The target was a BrnT family toxin from Azospirillaceae.

Target sequence: MGEPFDPVKNLLNRRKHGLDLSFGAEVLRDRNLIEMPDLSMDYGEERFNALGMVNGKVYAVTYTERAEGIRFISVREADKREAAHYFKANS

Starting binder sequence: SLREYFKKNEKDLGPVWFPRDVFKKIKPHVKKILKYRRIAKKSKKGSKRWKFALKKMKIYEKKILKVFKKLGLLNIKTYFYLYPITKVDQ

Here is the predicted structure of the unmutated complex.
Amino acid sequence: MGEPFDPVKNLLNRRKHGLDLSFGAEVLRDRNLIEMPDLSMDYGEERFNALGMVNGKVYAVTYTERAEGIRFISVREADKREAAHYFKANS
Amino acid sequence: SLREYFKKNEKDLGPVWFPRDVFKKIKPHVKKILKYRRIAKKSKKGSKRWKFALKKMKIYEKKILKVFKKLGLLNIKTYFYLYPITKVDQ
Repeated sequence: MGEPFDPVKNLLNRRKHGLDLSFGAEVLRDRNLIEMPDLSMDYGEERFNALGMVNGKVYAVTYTERAEGIRFISVREADKREAAHYFKANS
Repeated sequence: SLREYFKKNEKDLGPVWFPRDVFKKIKPHVKKILKYRRIAKKSKKGSKRWKFALKKMKIYEKKILKVFKKLGLLNIKTYFYLYPITKVDQ
């Protein structure tokens, strides 16, 4: 079974954000994770957004669920507004 | 607590972030709502297919509300948090 991401998308994510998509797994291990559905576009599939902390920094993950498991779409550091939501939810 | 989380966000009518354990419980129903939302958006308004999709969305919305009720989270603001997920024609 392959990697939990598209290799082309992983390359793009590394160029844009300096992170491998596989780092999303570390983010999703946060017990204080918060999530919501991604309603930004009709992707033909359900996508989900998550905010989680790794080593003191908040990250934003977009992923989908397939029969074979979670597939990561993007992983990046959270912006100020997202980080504020994370800390407010876990204060 | 989950109750405190929803209270802290009650004035925010935008996207609602759910704690992991709450989202895990509602996610199967959210997936169904989003599936039928896509069907409704691609259907002629008022058609049988459109009406069926909306009916299905309401079924799964009710399932989410049951989860919220069981968790002590059901209030008028909970309905506002579900609106962005369930709206079809805005």

All structures and binding outcomes here were computed, and none was measured in an experiment.

## Variant 1: F18L+R20K+Y81F

Tighter binding was computed for F18L+R20K+Y81F, which became the incumbent, the design on which later swaps were made. In the binder's fourth helix, F81 packed against target P37, whereas the more polar Y81 had no stable partner. Loop residue 18 kept its backbone hydrogen bond with target E35. In the second helix, K20 still held target L28 and L33 but lost arginine's bond to the D30 backbone. The new nonpolar contact may have helped, though no swap was isolated.

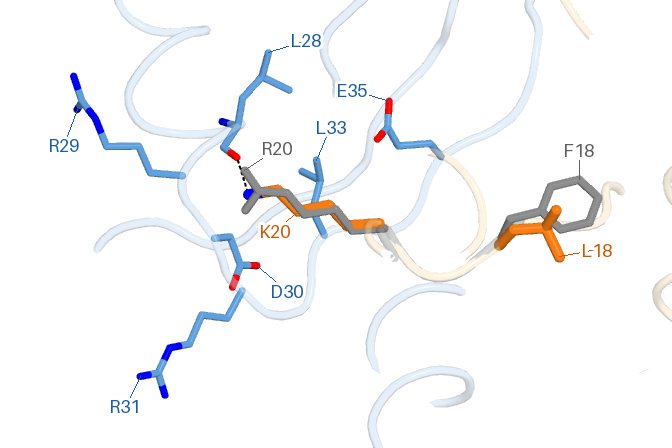
R20K and F18L near target L28, D30, L33 and E35, with old side chains gray, new ones orange and target residues blue. Here and below, any dashes link polar atoms that lie close in one sampled model; the discussion ignores those that don't recur across predictions.

## Variant 2: W17Y

W17Y in the binder was expected to leave affinity about intact, and the incumbent stayed. Tyrosine preserved this loop position's packing against target I34, E35, M36, L51 and H85, losing N49 and A50. A smaller aromatic ring apparently covered enough of the patch.

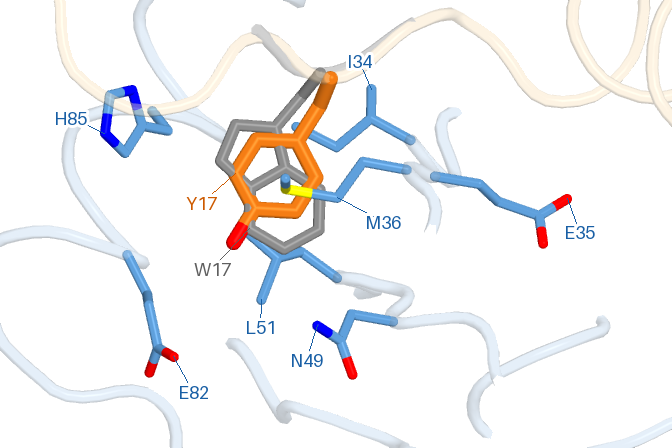
W17Y among target I34, E35, M36, N49, L51 and H85.

## Variant 3: P19E+K20R+R37K

The P19E+K20R+R37K variant's predicted grip was hardly tighter or looser than before, so it was set aside. Binder R20 hydrogen-bonded to the target backbone at D30 instead of L28, plausibly an even trade. Loop position 19 only grazed the target with either residue, and position 37 in the second helix gave up just a faint touch on target L39.

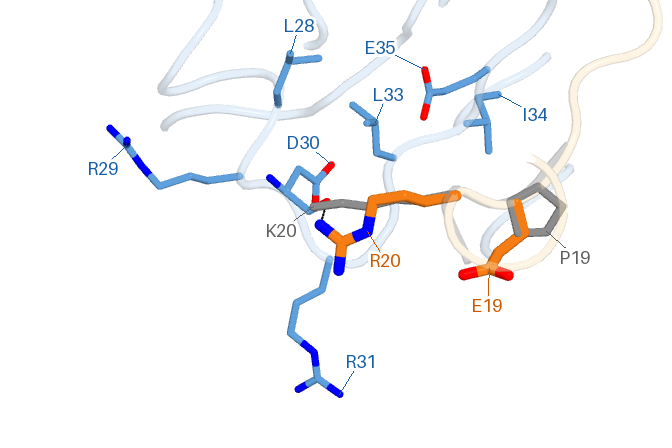
K20R and P19E beside target L28, D30, R31, L33 and I34.

## Variant 4: L18K+K31Y+L34G

According to the model, L18K+K31Y+L34G likely diminished binding greatly, and it was dropped. The variant could not be placed reliably, leaving its contacts unknown. In the incumbent's second helix, K31 had lain against target F48 and formed a salt bridge with E65, while L34 had rested on target E46. Tyrosine lacks the positive charge and glycine tends to destabilize helices, but the loop swap could also have contributed.

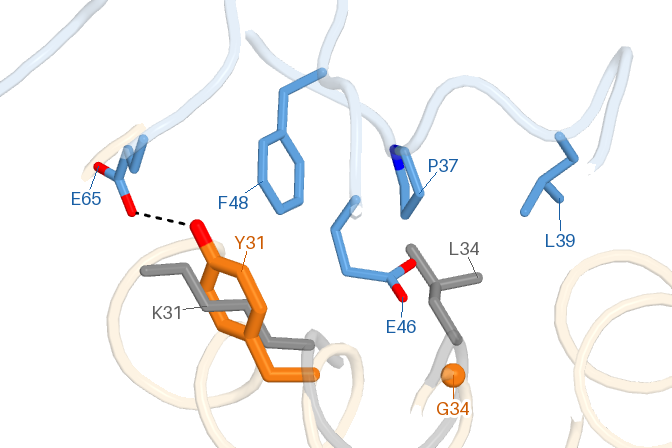
K31Y and L34G with target P37, L39, E46, F48 and E65.

## Variant 5: V16L+L18V+K31T

Within the binder, V16L+L18V+K31T decreased predicted affinity and was not kept. The swapped loop residues contacted the target as before. Binder T31, however, met target E46 in place of F48 and E65, and binder P84 slipped off target L39. Losing lysine's reach and salt bridge was a plausible cause, though it was not tested alone.

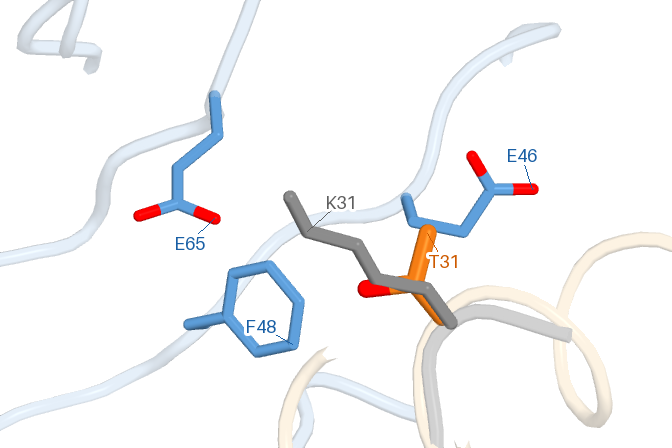
K31T near target E46, F48 and E65.

## Variant 6: L18K+K27R+L34H

Much weaker binding was computed for L18K+K27R+L34H, and the incumbent stood. No trustworthy bound arrangement emerged to explain why. In the second helix, binder K27 had fitted against target F48, Y63 and E65, where arginine's bulkier tip might not suit, and H34 replaced a nonpolar side chain with a polar ring. L18K, shared with variant 4, was also suspect.

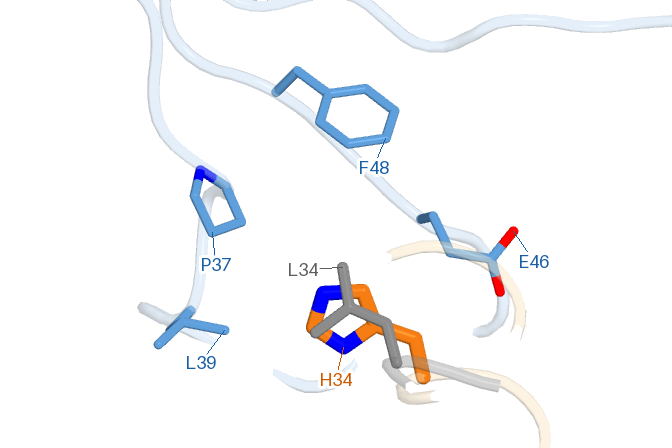
L34H, overlaid on the incumbent's pose, near target P37, L39, E46 and F48.

## Variant 7: F81M

F81M in the binder was expected to lower affinity, so phenylalanine stayed. Its ring had packed against target P37, while methionine found no lasting contact. A rigid aromatic face often stacks well on proline, which suggested that a flexible nonpolar chain was not enough here.

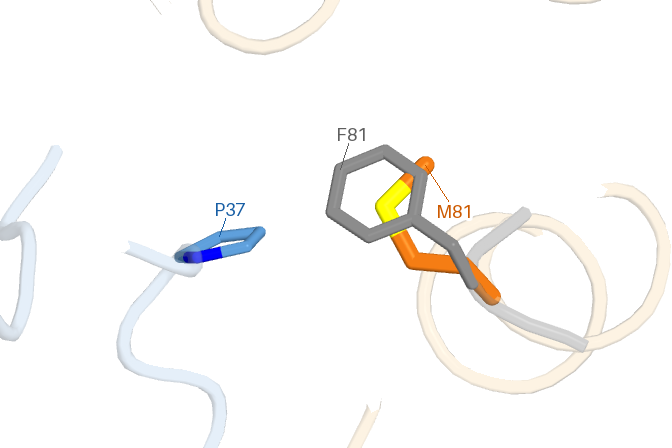
F81M beside target P37.

## Variant 8: W17P

The W17P variant's modelled grip was looser than before, and it was discarded. Proline still touched target I34, E35 and M36 but no longer reached N49, A50, L51 or H85, and binder P15 lost target M36. Since tyrosine had been tolerated, reaching target L51 and H85 seemed important, although proline may also have constrained the loop.

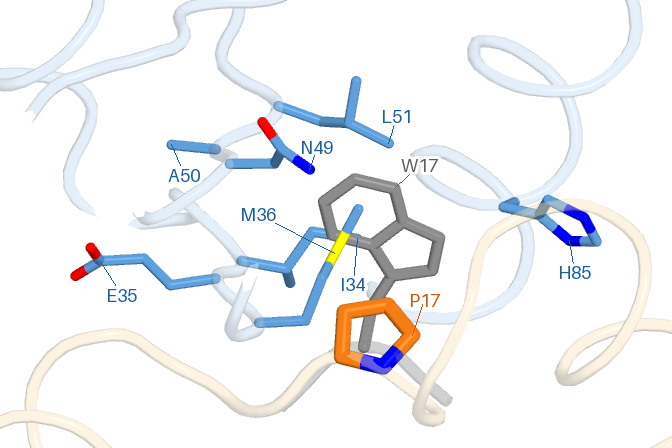
W17P against target I34, E35, M36, N49, A50, L51 and H85.

## Variant 9: I85L

By the model's account, I85L likely enhanced binding, and it became the incumbent. In the fourth helix, leucine kept target P37 and let go of L39. Elsewhere, binder L34 gained target P37 and binder K31 gained target E46. Leucine suits helices better than the beta-branched isoleucine and may have helped the second helix settle against the target.

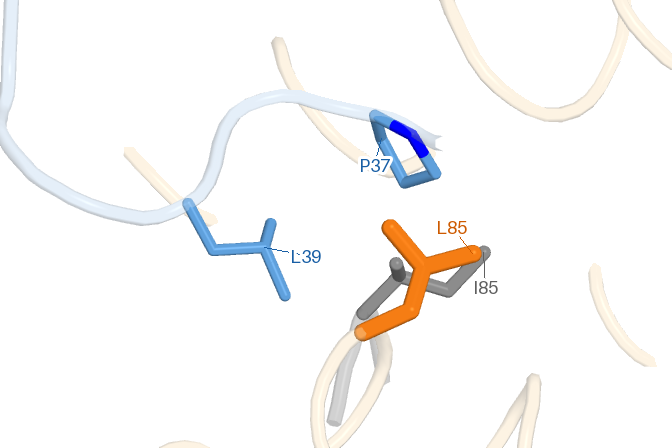
I85L beside target P37 and L39.

## Variant 10: P15Q+K20S+R38N

The P15Q+K20S+R38N change decreased the binder's predicted affinity and was left behind. Loop residue 15 moved from target M36 and H85 to R81. Binder S20 exchanged a hydrogen bond to target L28 for one to E35. In the second helix, the short, neutral N38 lost arginine's salt bridges with target D42 and E46. Any of these shifts could have contributed.

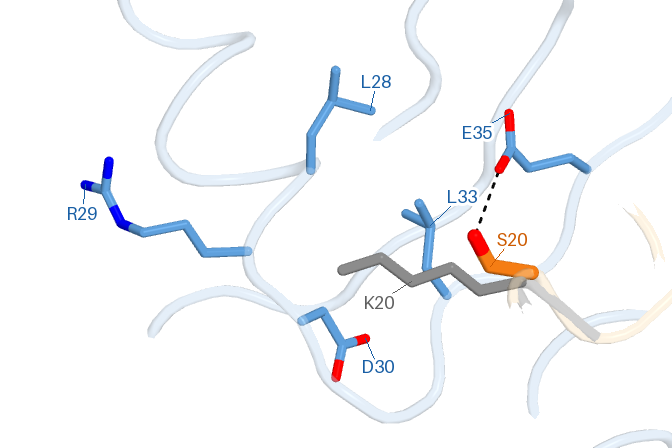
K20S near target L28, L33 and E35.

## Variant 11: K20W

Essentially unaltered binding was computed for K20W, so lysine stayed. Tryptophan bonded to the target backbone at R31 instead of L28 and added packing against E35. Its backbone bond and packing with target L33 persisted, as with every residue tried here, which may explain the tolerance.

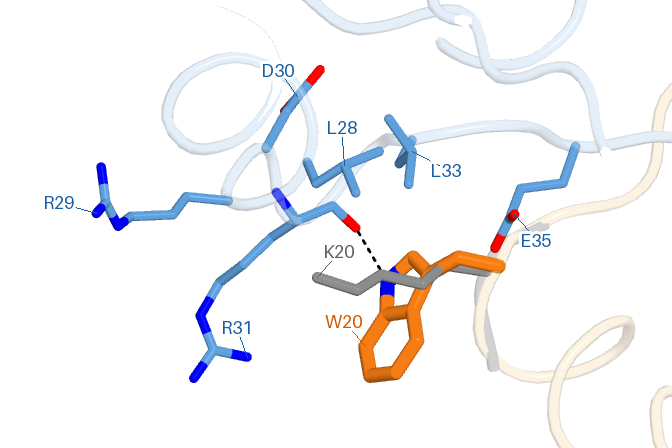
K20W near target L28, R31, L33 and E35.

## Variant 12: P15T+F23Y+K42N

P15T+F23Y+K42N in the binder was expected to lower affinity sharply and was rejected. T15 lost target M36 and only brushed H85, while N42 in the second helix lost a salt bridge with target D42. Earlier in that helix, Y23 retained phenylalanine's contacts with target E35, M36, P37 and F48. Burying its hydroxyl could have been costly, but the contacts alone did not explain so large a drop.

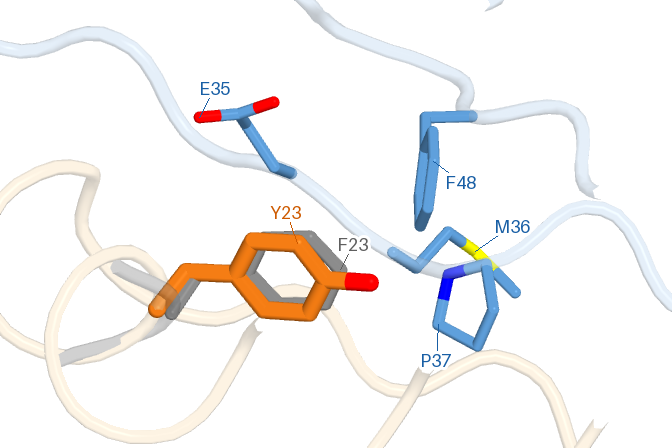
F23Y against target E35, M36, P37 and F48.

## Variant 13: R38N

The R38N variant's predicted grip was about as tight as before, and the incumbent remained. Asparagine gave up the salt bridges with target D42 and E46 and merely skimmed M41 and D42. Charge pairs exposed to water often add little, as may have happened here. This pointed to P15Q, K20S or a combined effect in variant 10.

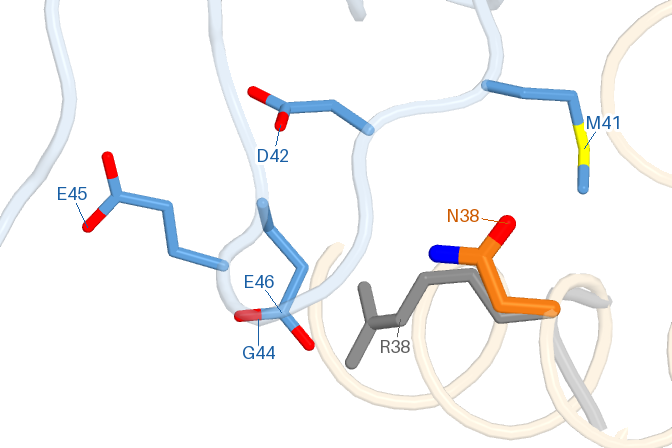
R38N beside target M41, D42, G44, E45 and E46.

## Variant 14: L18M+F23N+L85M

The model indicated that L18M+F23N+L85M likely weakened binding severely, and it went no further. Binder M18 kept the backbone bond with target E35, and binder M85 still touched target P37. N23 hydrogen-bonded to the target's E35 backbone but lost the ring's packing against E35, M36, P37 and F48. Uncovering that largely nonpolar patch was the likeliest cause, though the swaps were not separated.

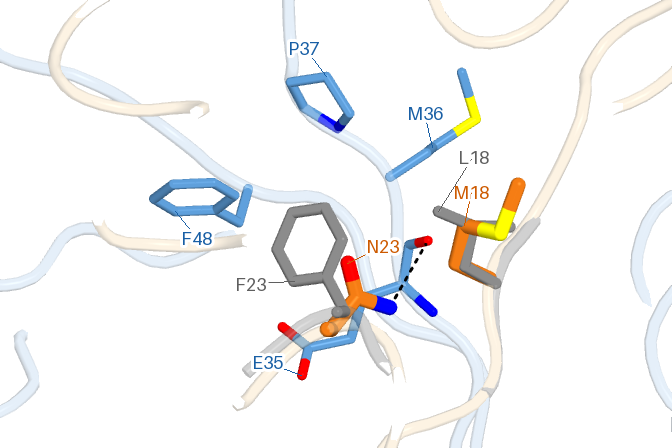
F23N and L18M near target E35, M36, P37 and F48.

## Variant 15: L34S

Within the binder, L34S decreased computed affinity, so leucine was retained. Serine still contacted target E46 but fell short of P37. The second helix apparently benefited from a larger nonpolar side chain here, consistent with the poor predictions for the variants containing G34 or H34.

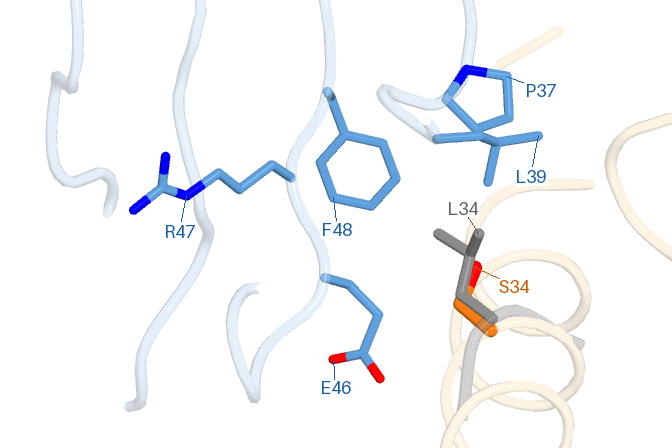
L34S near target P37, L39, E46 and F48.

## Variant 16: P15K+K42L+P84I

Little change in binding was computed for P15K+K42L+P84I, and it was not adopted. Binder K15 kept target M36 but lost H85, L42 gave up the salt bridge with target D42, and I84 in the fourth helix preserved packing against target L39. This tolerance at binder positions 15 and 42 cast more suspicion on F23Y in variant 12, although the replacements differed.

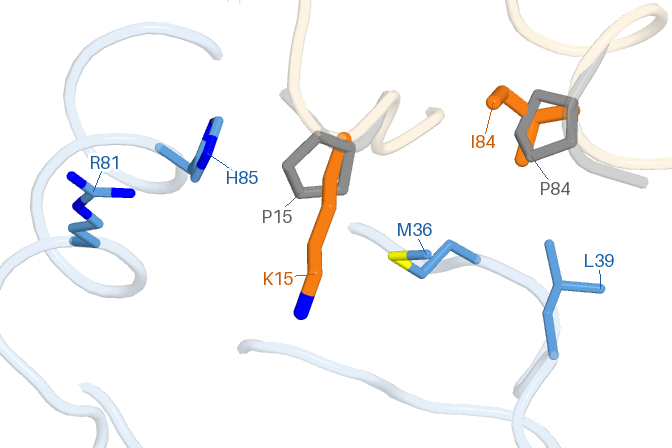
P15K and P84I with target M36, L39, R81 and H85.

## The resulting design

The best design was variant 9, which carried F18L+R20K+Y81F+I85L and was predicted to bind far better than the start.

Final binder sequence: SLREYFKKNEKDLGPVWLPKDVFKKIKPHVKKILKYRRIAKKSKKGSKRWKFALKKMKIYEKKILKVFKKLGLLNIKTYFFLYPLTKVDQ

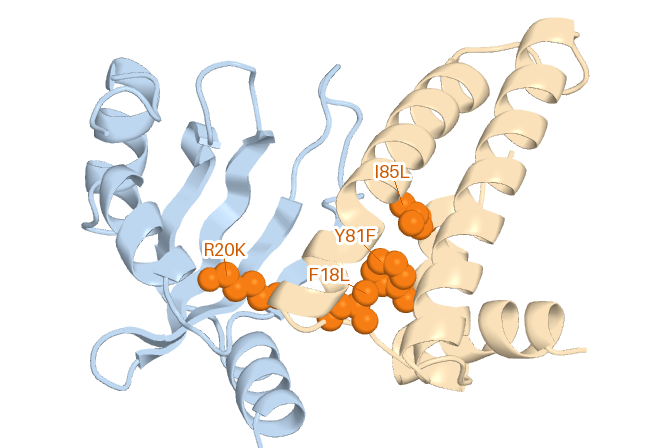
The whole final complex, with the target pale blue, the binder pale orange and side chains that differ from the start as orange spheres.

Above all, the predictions favored nonpolar packing around target P37, supplied by binder F23, V30, L34, F81 and L85. Single swaps supported phenylalanine at 81 and leucine at 34 and 85, while the case for phenylalanine at 23 rested on combined swaps. In the binder's loop, they favored an aromatic ring at 17 that reached target L51 and H85, next to backbone bonds from positions 18 and 20 to target E35 and L33. Binder lysines at 27 and 31 appeared to suit target F48 and E65, though neither was varied alone.

The salt bridges from binder positions 38 and 42 each seemed dispensable. The predictions argued against proline at 17, serine at 34 and methionine at 81 and, less certainly, against lysine at 18, a polar group at 23 or replacing the lysines that faced target E65.